# Designing a minibinder for a bacterial Pleckstrin homology domain-containing protein

The target is a bacterial Pleckstrin homology domain-containing protein from the Terrabacteria group.

Target sequence: MRGSVDFDKRDQLERIQGGLVPGEELYAVYDMKGGGTGFVGLTDRRVILQDEGVVRKKRSLVSIPYSHISMLASADEGGIIRRTSDLSIVTSSGQRFDMEFRSSDKAERAYTWIIQHLR

Starting binder: MKLIPSLGRYFLLRFKRPGDLYFHVYMSAELFEKLNNPNDKSGRRVRKSIDELFESFERRRRR

A model of the two together, with the target as the first chain:
């Protein structure tokens, strides 16, 4: 059985799948537009980000457990029903990660998934 | 600022900005408490990050 993971690019999916711990469930792997990250993976335990700044040398993944998220931010225009394609996370150490998704639908799915896991 | 109870340890805050732009922020209760304490250095760093976030969104909105 397969096909429950929502993803943009197979190589990004495979990169994240290779680093999951036993029993960890992957929800989605989304490609990012500019802003310093290449893609984001969403699991039942954490947000996983690739740092876009290390091109062609080595690729590092940043792991943000949901318990380390101090702030999750999104925006809309004209009220809560017109969402943008952007999210931002601030960790308990004060580090900020800005995410620009390929579509507002994917940003909404990521936002909803993360909210459901904030503790 | 409005507080909406949605998660036990998180507050949902809504910030209205010029140009009909609204920010929706889930903020941990710990962080919210720090922002309200003027003697907390961590709170100042996070407030600066929030300001930068608002500016970044406003800039991108005009693309």

All structures and binding effects here are computed, and none has been measured in an experiment.

## The pairing strand and its surroundings

What does Tyr26Glu do? The binder's Tyr26 pairs its backbone with target Leu72 and rests its ring against target Tyr111, Ile115 and Leu118. The mutation is predicted to weaken binding, so the starting binder remains the working design. No reliable bound structure emerges, probably because a charged carboxylate suits this hydrophobic patch poorly.

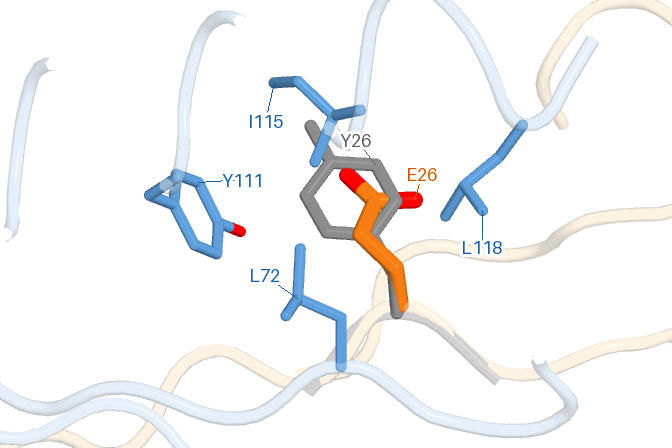
Tyr26Glu beside target Leu72, Tyr111, Ile115 and Leu118, with the old side chain gray, the new one orange and target residues blue. These views use one predicted model apiece and draw its polar contacts as dashes; the description keeps to bonds found in a majority of the models.

How does Tyr26Trp fare on the same patch? It is expected to enhance affinity and becomes the working design. Tryptophan keeps tyrosine's contacts, presses against target Leu72 and hydrogen-bonds to target Tyr111, although binder Arg9 releases target Arg119. The larger ring likely covers the patch more fully.

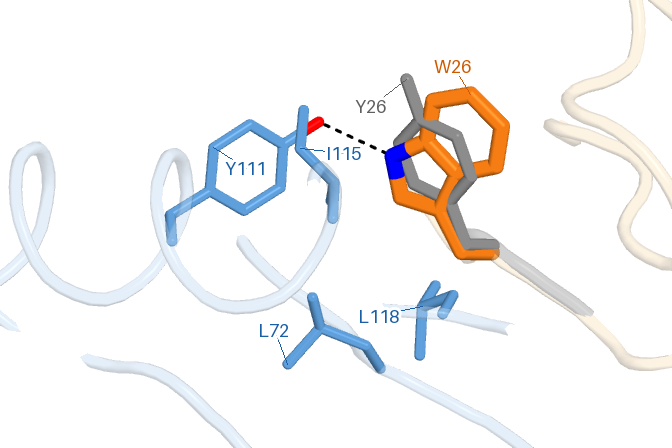
Tyr26Trp with target Leu72, Tyr111, Ile115 and Leu118.

What follows from Leu7Pro + Tyr10Trp + Arg61Phe? In the binder, Leu7 has no steady partner, Tyr10 hydrogen-bonds to the backbone of target Ile69, and Arg61 forms a salt bridge with target Glu77. Predicted binding weakens, and the candidate is dropped. Both new rings touch the target, but those polar bonds vanish, which may explain the decline. No single mutation can be blamed.

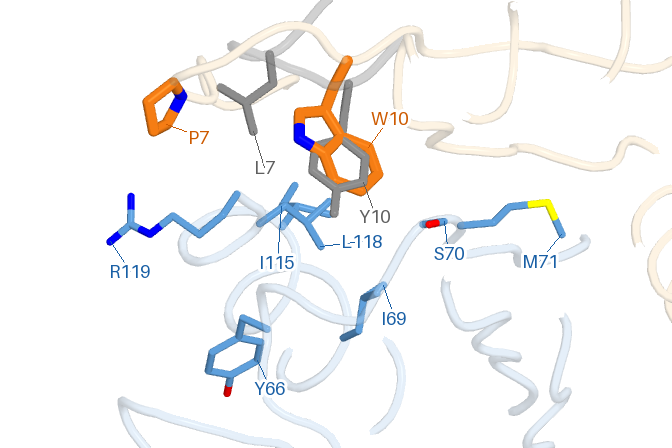
Tyr10Trp and Leu7Pro with target Ile69, Ser70, Leu118 and Arg119.

What about Asp20Gly + His24Lys + Phe57Met? Binder Asp20 pairs backbones with target Gly78, His24 hydrogen-bonds to target Asp76, and Phe57 spreads across target strand residues 73–75 and 86–88. Expected affinity hardly moves, so the working design stays. The Gly78 and Asp76 bonds go, and methionine covers less surface. New contacts from binder Leu21 and Val25 may compensate.

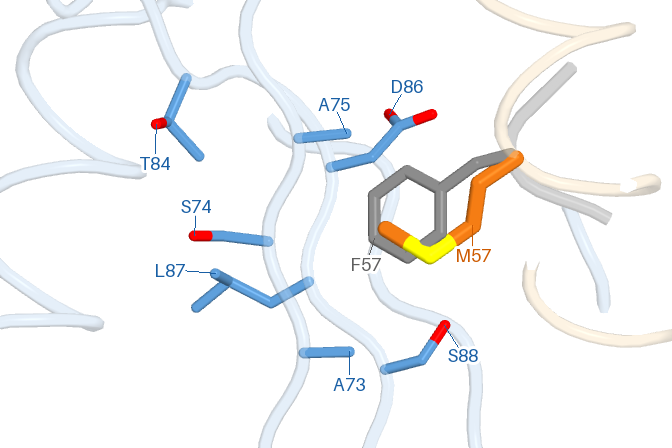
Phe57Met with target Ala73, Ser74, Ala75 and Asp86.

How does Tyr22Leu compare? Binder Tyr22 pairs backbones with target Asp76 and touches target Gly79. Binding is predicted to stay about the same, and the mutation is not kept. Leucine preserves the pairing but loses Gly79, suggesting that the ring adds little.

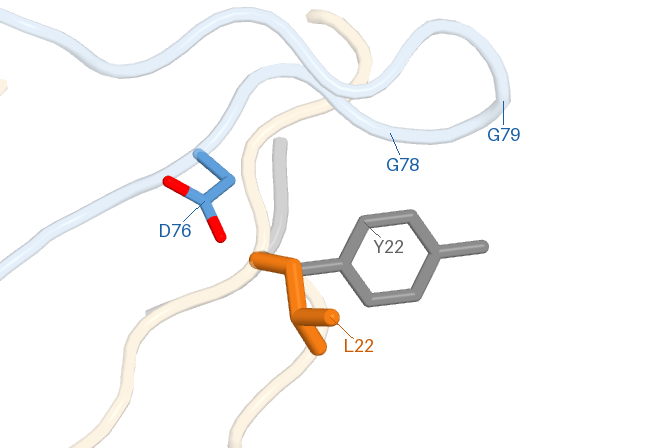
Tyr22Leu with target Asp76, Gly78 and Gly79.

## The face of the target's sheet

What comes of Phe23Leu + Lys41Glu + Ile50Leu? Binder Phe23 lies against target Ala75. In the binder's second helix, Lys41 has no steady target contact and Ile50 grazes target Met71. Together the mutations are predicted to strengthen binding, and all join the working design. Leu23 keeps its Ala75 contact, Leu50 settles against Met71, and binder Arg60 gains a hydrogen bond to the backbone of target Leu87. The helix may sit better, though the individual contributions are unknown.

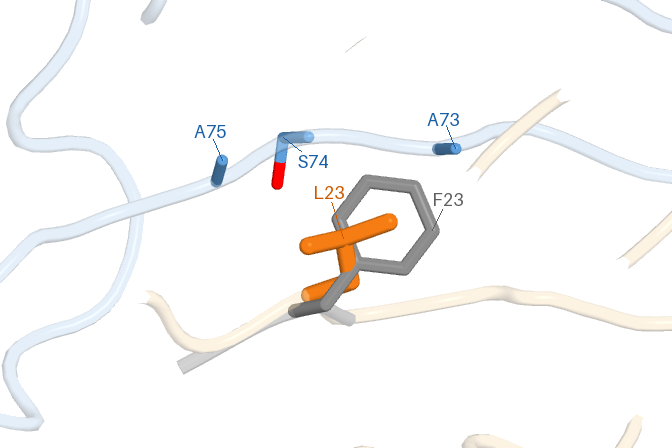
Phe23Leu with target Ala73, Ser74 and Ala75.

What does Leu53Phe change? Binder Leu53, on the same helix, touches target Met71, Ala73, Val90 and Arg96. This candidate is expected to reduce affinity sharply and is discarded. The ring lands instead on the target residues that binder Phe57 covers in the working design, and binder Ser56 loses its hydrogen bond to target Asp98. The extra bulk plausibly displaces the helix.

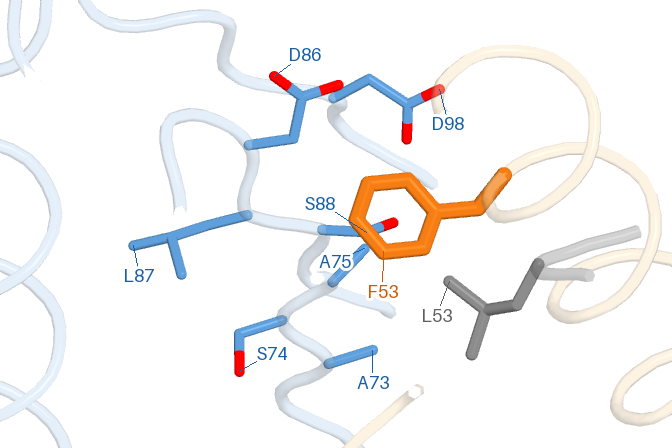
Leu53Phe with target Ala73, Ala75, Asp86 and Ser88.

Where does Leu23His + Ser28Asn + Arg61Phe lead? The original binder residues meet target Ala75, Ser70 and Glu77, respectively. The combination is predicted to weaken binding and is set aside. Those partners stay in contact, but the Glu77 salt bridge disappears, as does binder Arg60's bond to target Leu87. Lost charge pairing or a more polar residue at 23 could contribute.

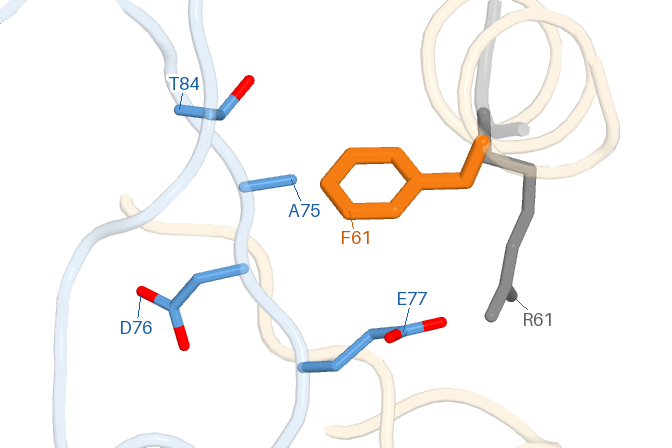
Arg61Phe with target Ala75, Asp76 and Glu77.

What happens with Tyr22Thr, which replaces the binder ring beside target Gly79? Predicted affinity is essentially unchanged, and tyrosine stays. Threonine keeps the backbone pairing with target Asp76, likely this position's main job. Contacts lapse elsewhere, including binder Arg60's salt bridge with target Asp86, without an evident cost.

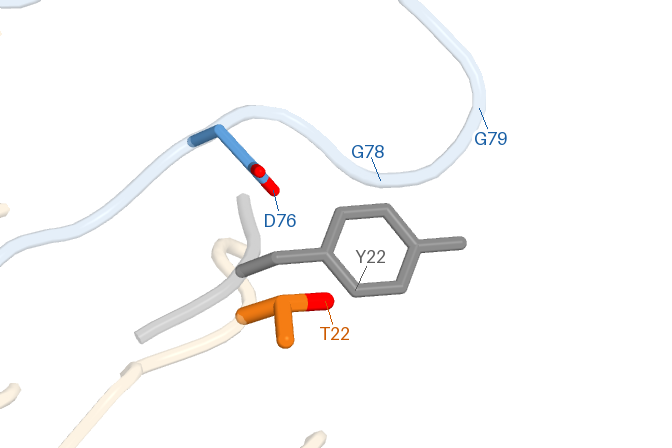
Tyr22Thr with target Asp76, Gly78 and Gly79.

How does Leu23His + Trp26Tyr + Leu53Ile fare? These binder positions touch, in turn, target Ala75, the Tyr111 patch and the sheet around Ala73. A large drop in affinity is expected, so none is carried forward. Tyr26 lacks the hydrogen bond to target Tyr111, and Ile53 reaches only target Ser88 and Arg96. Undoing the tryptophan gain probably contributes, and β-branched isoleucine may fit the helix less well.

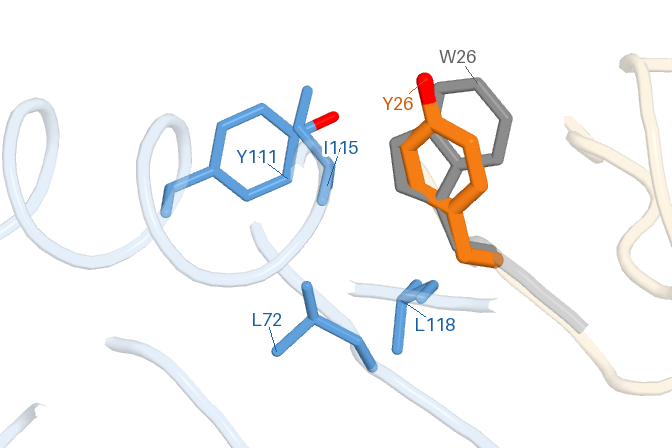
Trp26Tyr with target Leu72, Tyr111, Ile115 and Leu118.

## Beside the target's glycine loop

What is the effect of Asp20Asn, where a binder loop pairs backbones with target Gly78? Modelled binding remains level, and the working design stands. Asparagine retains the bond and leans against Gly78, so the negative charge appears dispensable.

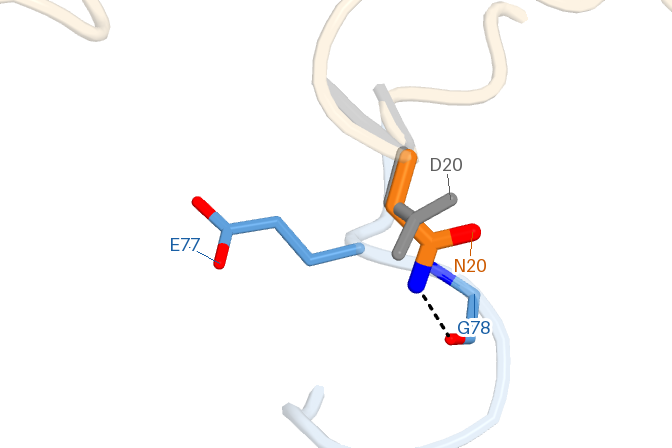
Asp20Asn with target Glu77 and Gly78.

And Asp20Ile + Leu23Glu + Glu52Lys? Binder Asp20 bonds to target Gly78, Leu23 covers target Ala75, and Glu52 just brushes target Arg96. The set is predicted to weaken binding greatly and is dropped. The binder cannot be placed reliably, so contacts offer no explanation. Charge against Ala75, or lysine near positive Arg96, might be responsible.

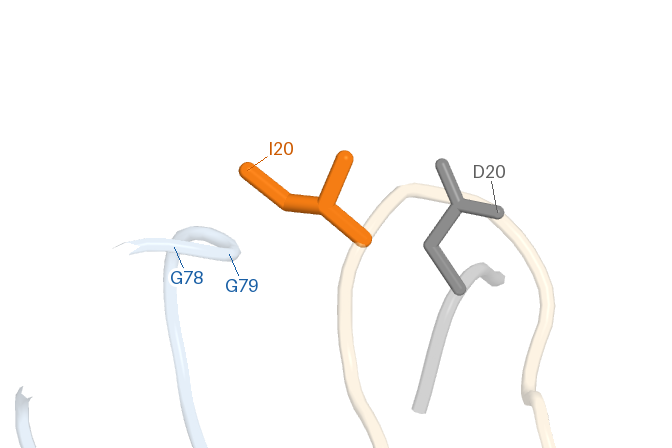
Asp20Ile with target Gly78 and Gly79.

## The second helix and the interface rim

What does Ser56Leu do where the binder's helix hydrogen-bonds to target Asp98? Expected affinity falls steeply, and serine is retained. Leucine touches Asp98 but cannot hydrogen-bond through its side chain, and binder Leu23, Leu31 and Leu53 lose hydrophobic contacts. Crowding a carboxylate with a nonpolar group likely costs more than new salt bridges elsewhere return.

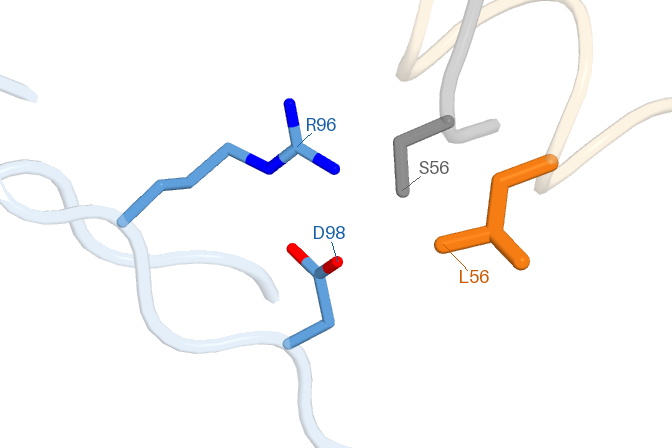
Ser56Leu with target Arg96 and Asp98.

How does Leu50Val compare, given that binder Leu50 rests on target Met71? Little change in binding is predicted, and leucine stays. The shorter valine only skims Met71, suggesting that close packing here is not essential.

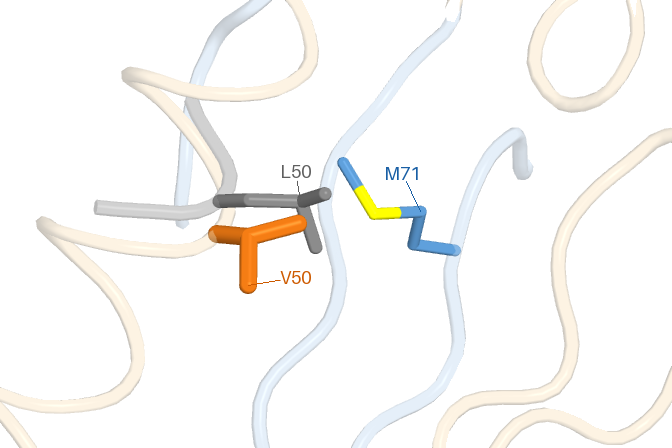
Leu50Val with target Met71.

What results from Leu7Asn + Ser49Ala + Arg61Gln? Binder Leu7 and Ser49 graze target Ile115 and Met71, respectively, while Arg61 pairs with the charge of target Glu77. Affinity is expected to be similar, and the candidate is not adopted. Asn7 and Ala49 remain peripheral. Gln61 hydrogen-bonds to Glu77, perhaps standing in for the salt bridge.

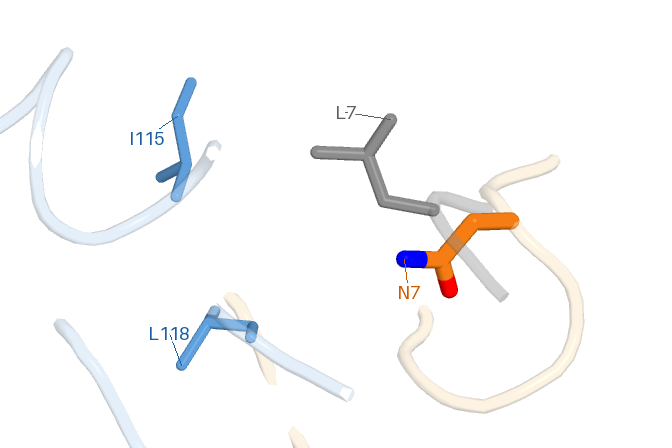
Leu7Asn with target Ile115 and Leu118.

What about Ser28His, where the binder's strand pairs with and lies against target Ser70? Predicted binding holds steady, leaving the working design as it is. Histidine makes the same contacts, consistent with a position that acts mainly through its backbone.

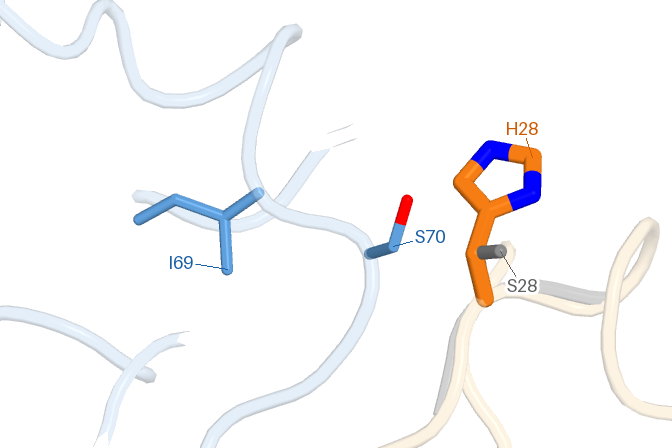
Ser28His with target Ile69 and Ser70.

## The whole interface

The best design carries Phe23Leu + Tyr26Trp + Lys41Glu + Ile50Leu and is predicted to bind far more strongly than the starting binder.

Final binder: MKLIPSLGRYFLLRFKRPGDLYLHVWMSAELFEKLNNPNDESGRRVRKSLDELFESFERRRRR

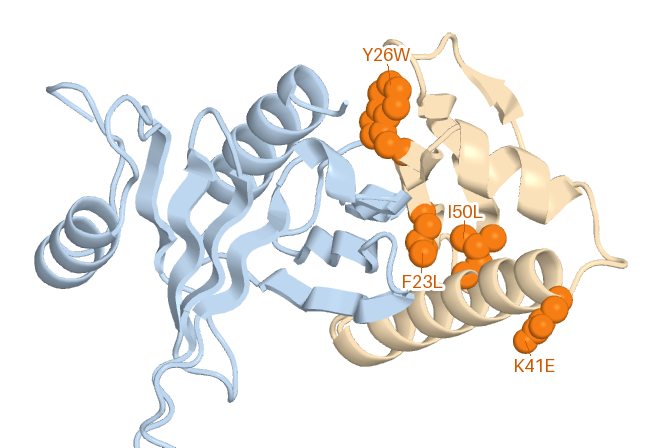
The final complex, with the target pale blue, the binder pale orange and side chains that differ from the start as orange spheres.

The predictions favor a binder strand whose residues 22, 24, 26 and 28 pair with the backbones of target Asp76, Ser74, Leu72 and Ser70. The clearest side-chain preference is tryptophan at binder position 26, against target Tyr111, Ile115 and Leu118. On the binder's second helix, they favor leucine at 53 and a small hydrogen-bonding residue at 56, facing target Asp98.

Less certainly, because the evidence comes from combined mutations, they favor leucine at binder position 23, tyrosine at 10 and a polar partner for target Glu77 at 61. Binder positions 20, 22, 28 and 50 tolerate the single substitutions tried. The predictions argue against glutamate at 26, a bulky ring at 53 and a hydrophobic side chain at 56.